User: The target is a CheC domain protein from Bacillota.

Target sequence: MRAEYIRPFLAAAVEVLKTDFGVDRVERGELRIETSYYTTQEVTAIIGMTGEIEGTAMFGTNKTTARRMVEAVTGTLPPVFDELAESAFAEFGNVVCGRASMLFEQQGWQCTISPPTVVIGRGAIISNGGIQRLVVPLETPLGEVQLAVALRPAGQPARA

Starting minibinder sequence: RVRIKFDKPAIFRAGDFSLSISFDKDGNAVANLSLLGNEVEVTLPKGKEREFVYREYADDDAEIIQ

The two are predicted to dock like this:
Amino acid sequence: MRAEYIRPFLAAAVEVLKTDFGVDRVERGELRIETSYYTTQEVTAIIGMTGEIEGTAMFGTNKTTARRMVEAVTGTLPPVFDELAESAFAEFGNVVCGRASMLFEQQGWQCTISPPTVVIGRGAIISNGGIQRLVVPLETPLGEVQLAVALRPAGQPARA
Amino acid sequence: RVRIKFDKPAIFRAGDFSLSISFDKDGNAVANLSLLGNEVEVTLPKGKEREFVYREYADDDAEIIQ
Repeated sequence: MRAEYIRPFLAAAVEVLKTDFGVDRVERGELRIETSYYTTQEVTAIIGMTGEIEGTAMFGTNKTTARRMVEAVTGTLPPVFDELAESAFAEFGNVVCGRASMLFEQQGWQCTISPPTVVIGRGAIISNGGIQRLVVPLETPLGEVQLAVALRPAGQPARA
Repeated sequence: RVRIKFDKPAIFRAGDFSLSISFDKDGNAVANLSLLGNEVEVTLPKGKEREFVYREYADDDAEIIQ
């Protein structure tokens, strides 16, 4: 797992938060490398990537932050976490991964993303085939959004 | 959009997405996903009811086997 694989996702996430969600600042937390299982947050979006770079990207947040993301777009805070908040967070992950894939392609790396898969509820355990994850929390006025990527060049084994 | 609960064994396939749900010896639900060939395993501890949702899939190839 190379630290350079998270940079397009970080850049895309910050841009999307600023342009689409009206966030005026994003503070990047400390980058971590994780080899253990990922434990889901209240809302977790999972997107696959294939091509010359392959693996998964995961986006995690709590239900309150997802509701605030809806408010940032629509002007109305949903009173409870609902399908609109779920869809807004899924779409956030989709747009971020789409922009990141464009940045990879500009560097000469062909890749394609899956539609987002959303897991609702904390404490589900996710394993992605032993690929190390790069994890960065993003702190915003809406709340924290965690970015986690487990990516490798195609044909490289995840672990010995 | 398809909503699948972790309450019984299931197999779901739609295009490049596949999901199988089984239960381990302790009663935990284990979902195996394939996302463009990337395998992801999601384990839900026993006694919890959780939703698994993927965004938008409308495809004639979609099937659910339970």

Reply: All structures and outcomes here come from predictions of the interface, not from measurements.

User: What does T43I do to the binder?

Reply: It ranks about the same as the start, which remains the parent sequence. Binder Thr43 forms a backbone-to-backbone hydrogen bond with target Ile125. Isoleucine keeps that bond, suggesting that the side chain matters little.

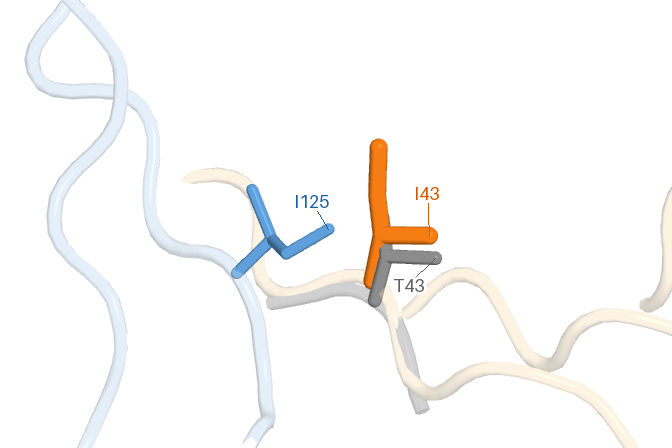
T43I beside target Ile125, with the old side chain gray, the new one orange and the target blue. In every panel, a dashed line is a polar contact in that particular model; the text follows the consensus of the predictions, so the two can differ.

User: What about E41H?

Reply: It is predicted to be tolerated, without benefit, and is not kept. Glutamate and histidine both pair with target Ser127 through the backbone, so the negative charge appears dispensable.

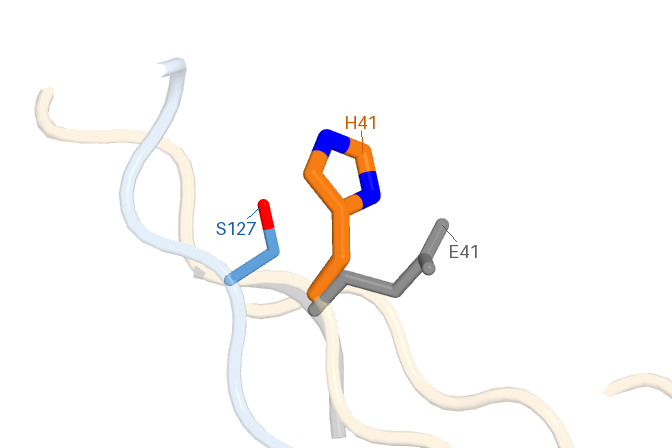
E41H next to target Ser127.

User: How does F17S/V42E fare?

Reply: This design is predicted to bind worse and is dropped. In the parent sequence, Val42 rests against target Ile126, and Phe17 grazes target Thr117. The mutant cannot be placed reliably on the target. A charge facing a hydrophobic surface is a plausible cause, but losing the aromatic ring could also contribute.

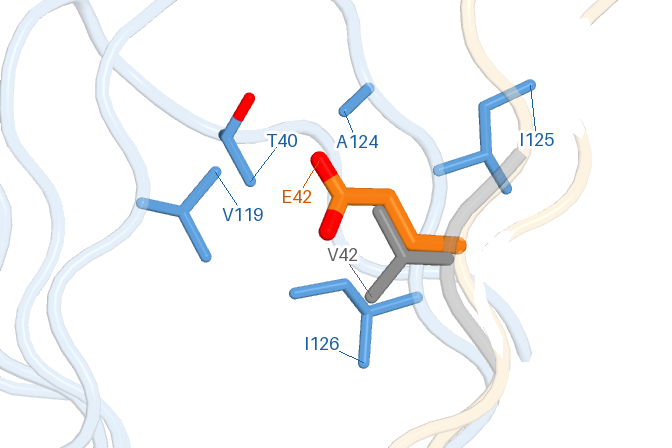
V42E with target Thr40, Val119, Ala124, Ile125 and Ile126.

User: And F17L alone?

Reply: The ranking hardly moves, so Phe17 stays. Leucine contacts target Pro115, whereas phenylalanine only skims target Thr117. An aromatic ring seems unnecessary here, at least when another hydrophobic group replaces it.

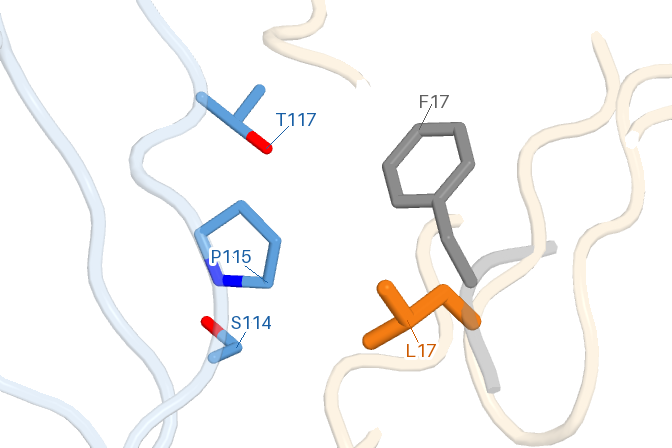
F17L near target Ser114, Pro115 and Thr117.

User: What happens with L36Y/E51Q?

Reply: It comes out level in the prediction and is not adopted. In a binder loop, Tyr36 retains leucine's contacts with target Thr50, Ile113 and Ser114 and adds Pro115. Binder Gln51 touches target Ile120 but lacks the backbone hydrogen bond that Glu51 makes. The effects may cancel, or both may be small.

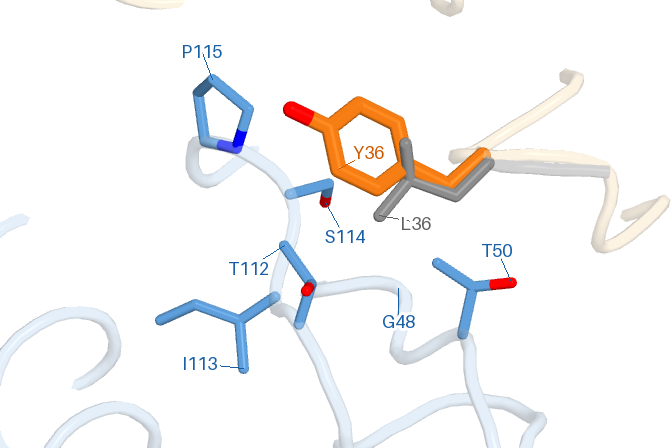
L36Y among target Thr50, Ile113, Ser114 and Pro115.

User: What about E39D/E41Q?

Reply: Predicted binding is essentially unchanged, and the parent sequence stands. Binder residue 39 stays at the fringe of target residues 127 to 129, while Gln41 preserves the backbone bond to target Ser127. Some contacts shift along binder residues 52 to 54, with no evident net effect.

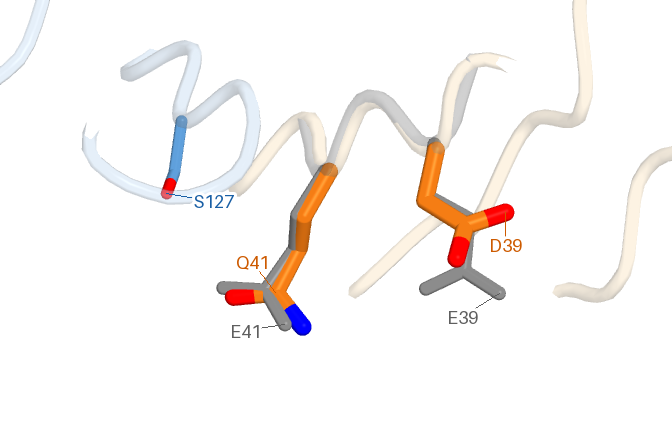
E41Q and E39D with target Ser127.

User: How does V42I/R50A compare?

Reply: It ranks far higher and becomes the parent sequence. Binder Ile42 lies against target Ile126 as valine does, and its extra carbon may fill that hydrophobic spot more fully. Alanine replaces a long, charged loop residue that scarcely reaches target Ile120, and nearby binder Lys48 gains contact with target Gly123. Either mutation, or both, could be responsible.

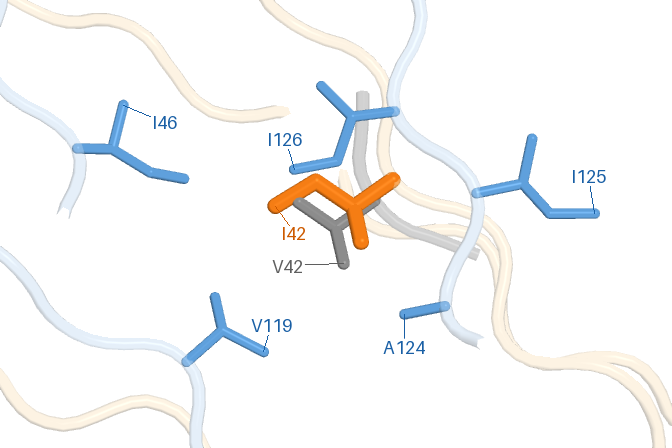
V42I with target Ile46, Val119, Ala124, Ile125 and Ile126.

User: What does E41A/L44F do?

Reply: It is expected to reduce affinity greatly and is discarded. Binder Ala41 keeps the backbone bond to target Ser127. Phe44 adds target Val119 to leucine's contact with Ala124, but binder Lys48 and Glu51 lose their packing against target Gly123 and Ile120. Since position 41 accepts other substitutions, the bulky ring is the likelier cause.

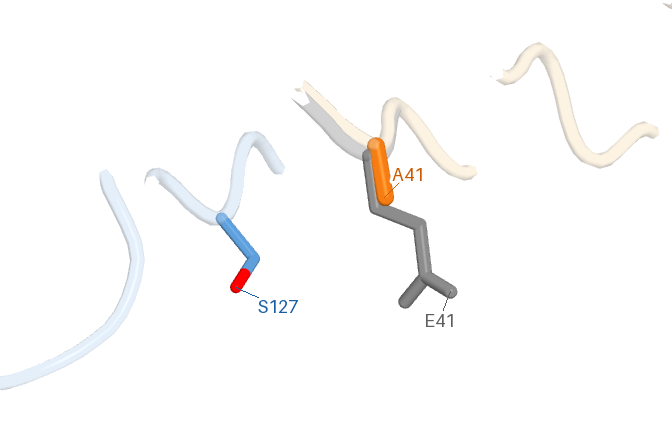
E41A opposite target Ser127.

User: And L44Y by itself?

Reply: This design comes out far behind in the prediction, so Leu44 stays. Tyrosine still touches target Ala124, but binder Lys48 again loses target Gly123. Here the cost belongs to position 44 alone, suggesting that an aromatic ring fits poorly beside this bend in the target.

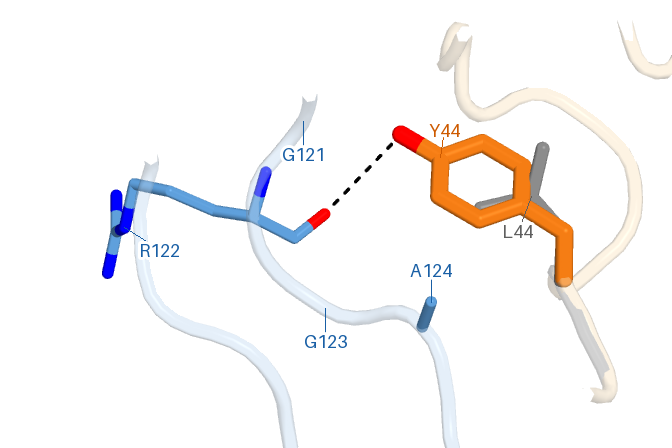
L44Y beside target Gly121, Arg122, Gly123 and Ala124.

User: What about A10V/V53T?

Reply: It ranks lower and is set aside. Binder Thr53 keeps valine's backbone bond to target Val118 and its contact with target Glu86, adding a hydrogen bond to the latter. Binder residue 10 has no consistent target contact in either form. Although binder Glu51 loses packing against target Ile120, the contacts do not clearly explain the decline.

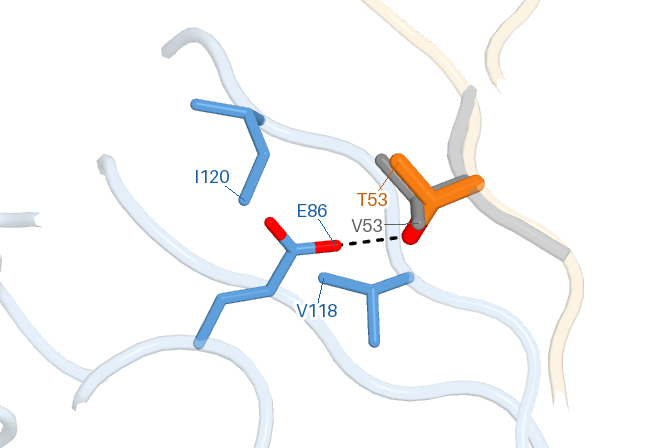
V53T with target Glu86, Val118 and Ile120.

User: How does R55P turn out?

Reply: It is predicted to be advantageous and joins the parent sequence. The binder gives up a salt bridge to target Glu91, while Pro55 settles against target Pro116 and binder Ala58 reaches target Pro115. Nonpolar contact with these prolines, perhaps helped by a stiffer loop, seems to outweigh the charge pair.

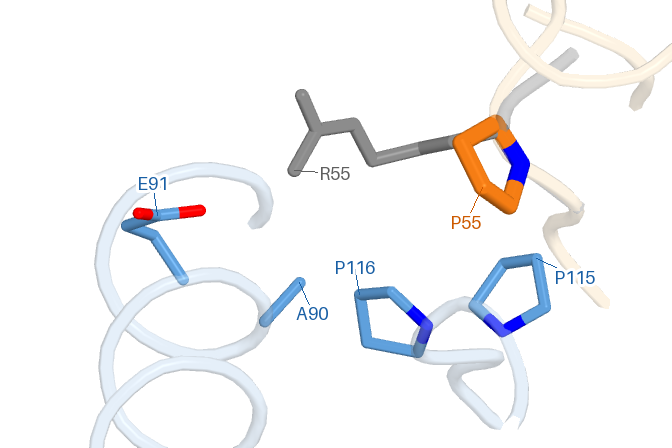
R55P near target Ala90, Glu91, Pro115 and Pro116.

User: What comes of L35M/K48H?

Reply: Expected affinity is about the same, and neither mutation is kept. Binder Met35 covers target Ile46 and Gly48 as leucine does and also reaches Ile47. His48 takes over lysine's contact with target Gly123. Both appear to be equivalent replacements.

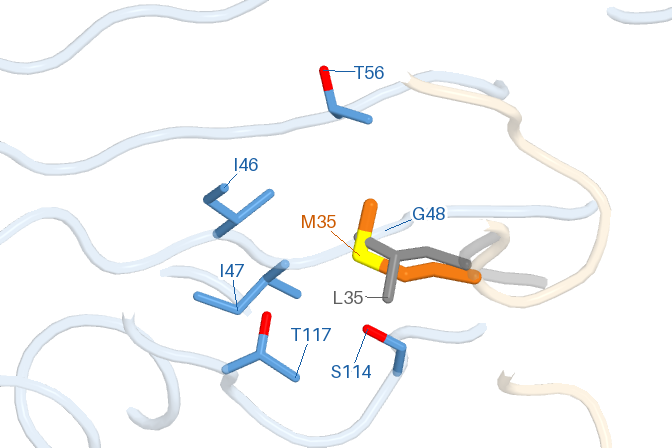
L35M over target Ile46, Ile47 and Gly48.

User: And P45N/V53H?

Reply: It ranks alongside the parent sequence, which is retained. Binder Asn45 loses proline's faint target contacts. His53 keeps the backbone bond to target Val118, hydrogen-bonds to target Glu86 and touches Ile120. However, binder Arg3 loses its salt bridge to that same glutamate, so gains and losses may balance.

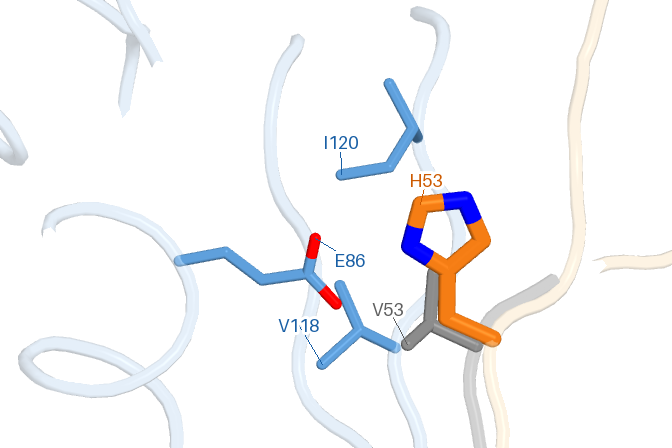
V53H among target Glu86, Val118 and Ile120.

User: What is the result for V40L/L44V?

Reply: It is predicted to bind better, and both mutations are carried forward. Binder Leu40 packs against target Thr56, Ile126 and Asn128, which valine only brushes. Val44, meanwhile, draws back from target Ala124. The longer reach at position 40 is a reasonable explanation, though no design separates the two changes.

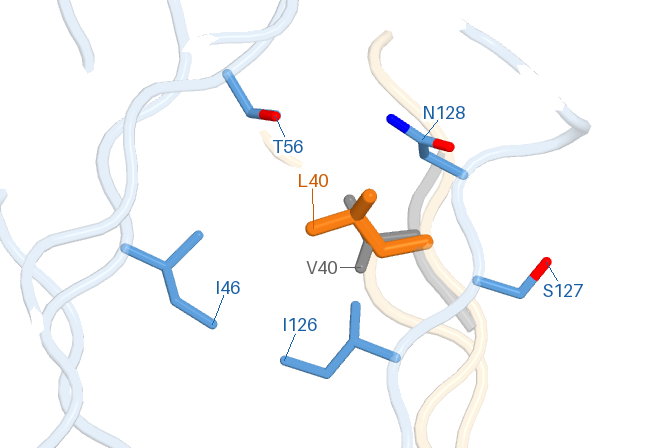
V40L with target Ile46, Thr56, Ile126, Ser127 and Asn128.

User: How about L35V/A50K?

Reply: The pair is predicted to be damaging and is not kept. Shortening binder residue 35 preserves contact with target Gly48 but loses Ile46. Lys50 reaches target Gly121, Arg122 and Gly123 and bonds to the Arg122 backbone, while binder Lys48 loses Gly123. Lost hydrophobic packing or a crowded loop could account for the drop.

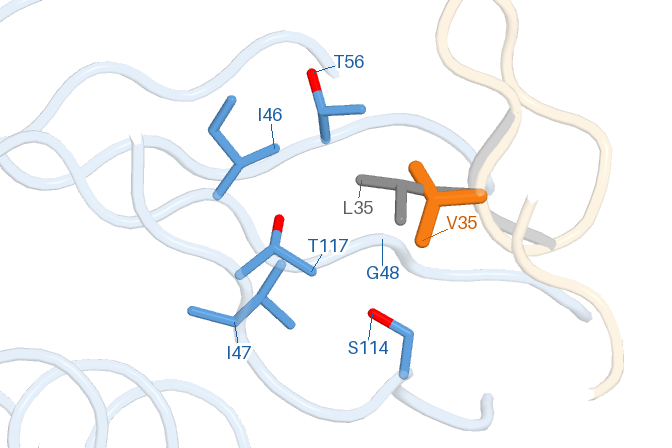
L35V facing target Ile46, Ile47 and Gly48.

User: What does F52A/Y54R change?

Reply: The design ranks about equal, leaving the parent sequence as it is. Binder Ala52 gives up most of phenylalanine's contact with target Thr117 and Val119. Arg54 touches target Thr117 as tyrosine does and adds a hydrogen bond. That may compensate, or the two rings may contribute little.

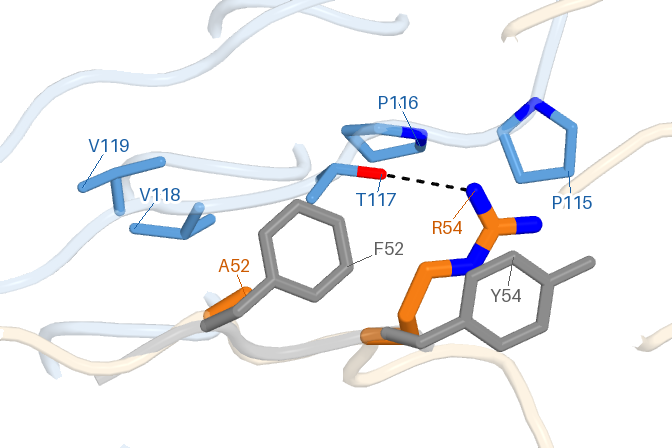
F52A and Y54R along target residues Pro115 to Val119.

User: What does T43I do in the current parent sequence?

Reply: Again it is predicted to be neutral, and Thr43 stays. The backbone bond to target Ile125 persists with either residue, supporting the view that this position works through its main chain.

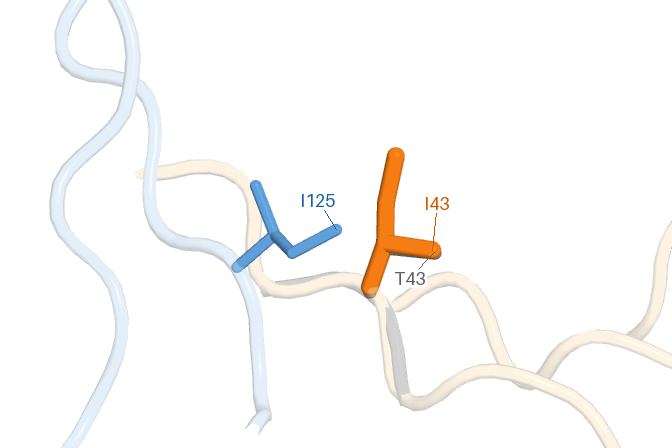
T43I alongside target Ile125.

User: And L36Y/A50W?

Reply: It is expected to reduce affinity and is dropped. Binder Tyr36 trades target Met49 for Pro115. Trp50 spreads over target residues 121 to 124, hydrogen-bonding to the backbone, while binder Lys48 loses target Gly123. Because L36Y is tolerated in an earlier pairing, suspicion falls on the large residue at position 50, despite its added contacts.

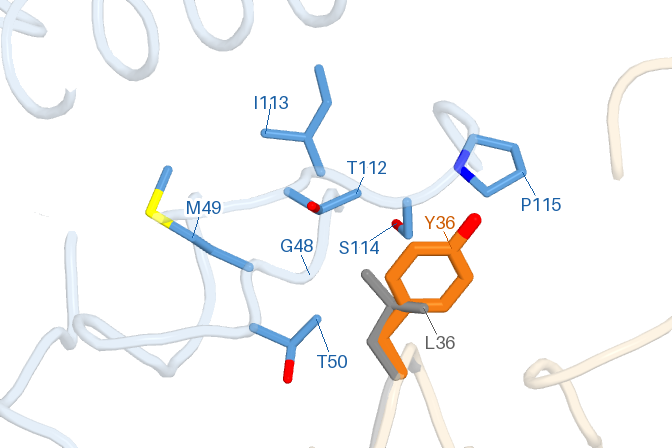
L36Y with target Met49, Thr50, Ile113, Ser114 and Pro115.

User: Which design ranks highest overall?

Reply: The one carrying V40L/V42I/L44V/R50A/R55P, which is predicted to bind far better than the start and has a confidently modelled interface.

Its sequence is: RVRIKFDKPAIFRAGDFSLSISFDKDGNAVANLSLLGNELEITVPKGKEAEFVYPEYADDDAEIIQ

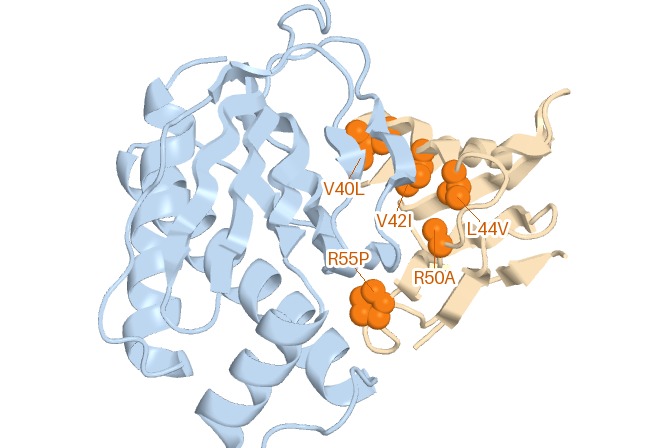
The whole final complex, with the target pale blue, the binder pale orange and side chains that differ from the start as orange spheres.

User: What does this target want from a binder?

Reply: The predictions favor two binder strands that pair with the target's backbone: residues 41 and 43 with target Ser127 and Ile125, and residues 51 and 53 with target Ile120 and Val118. Side chains at 41 and 43 appear to matter little.

Around that frame, they favor aliphatic packing: binder Leu40 and Ile42 on target Ile126, leucine or methionine at 35 on target Ile46, Leu36 near target Ile113, and Pro55 against target Pro115 and Pro116. Binder Arg1 and Arg3 form salt bridges to the target's acidic helix, and binder Asn38 bonds to the backbone of target Met49 and Gly55, though no design varies these three.

The predictions argue against aromatic residues at binder position 44. Less certainly, since the evidence comes from paired mutations, they also disfavor a charge at 42, a shorter side chain at 35 and a large one at 50, even when it adds contacts.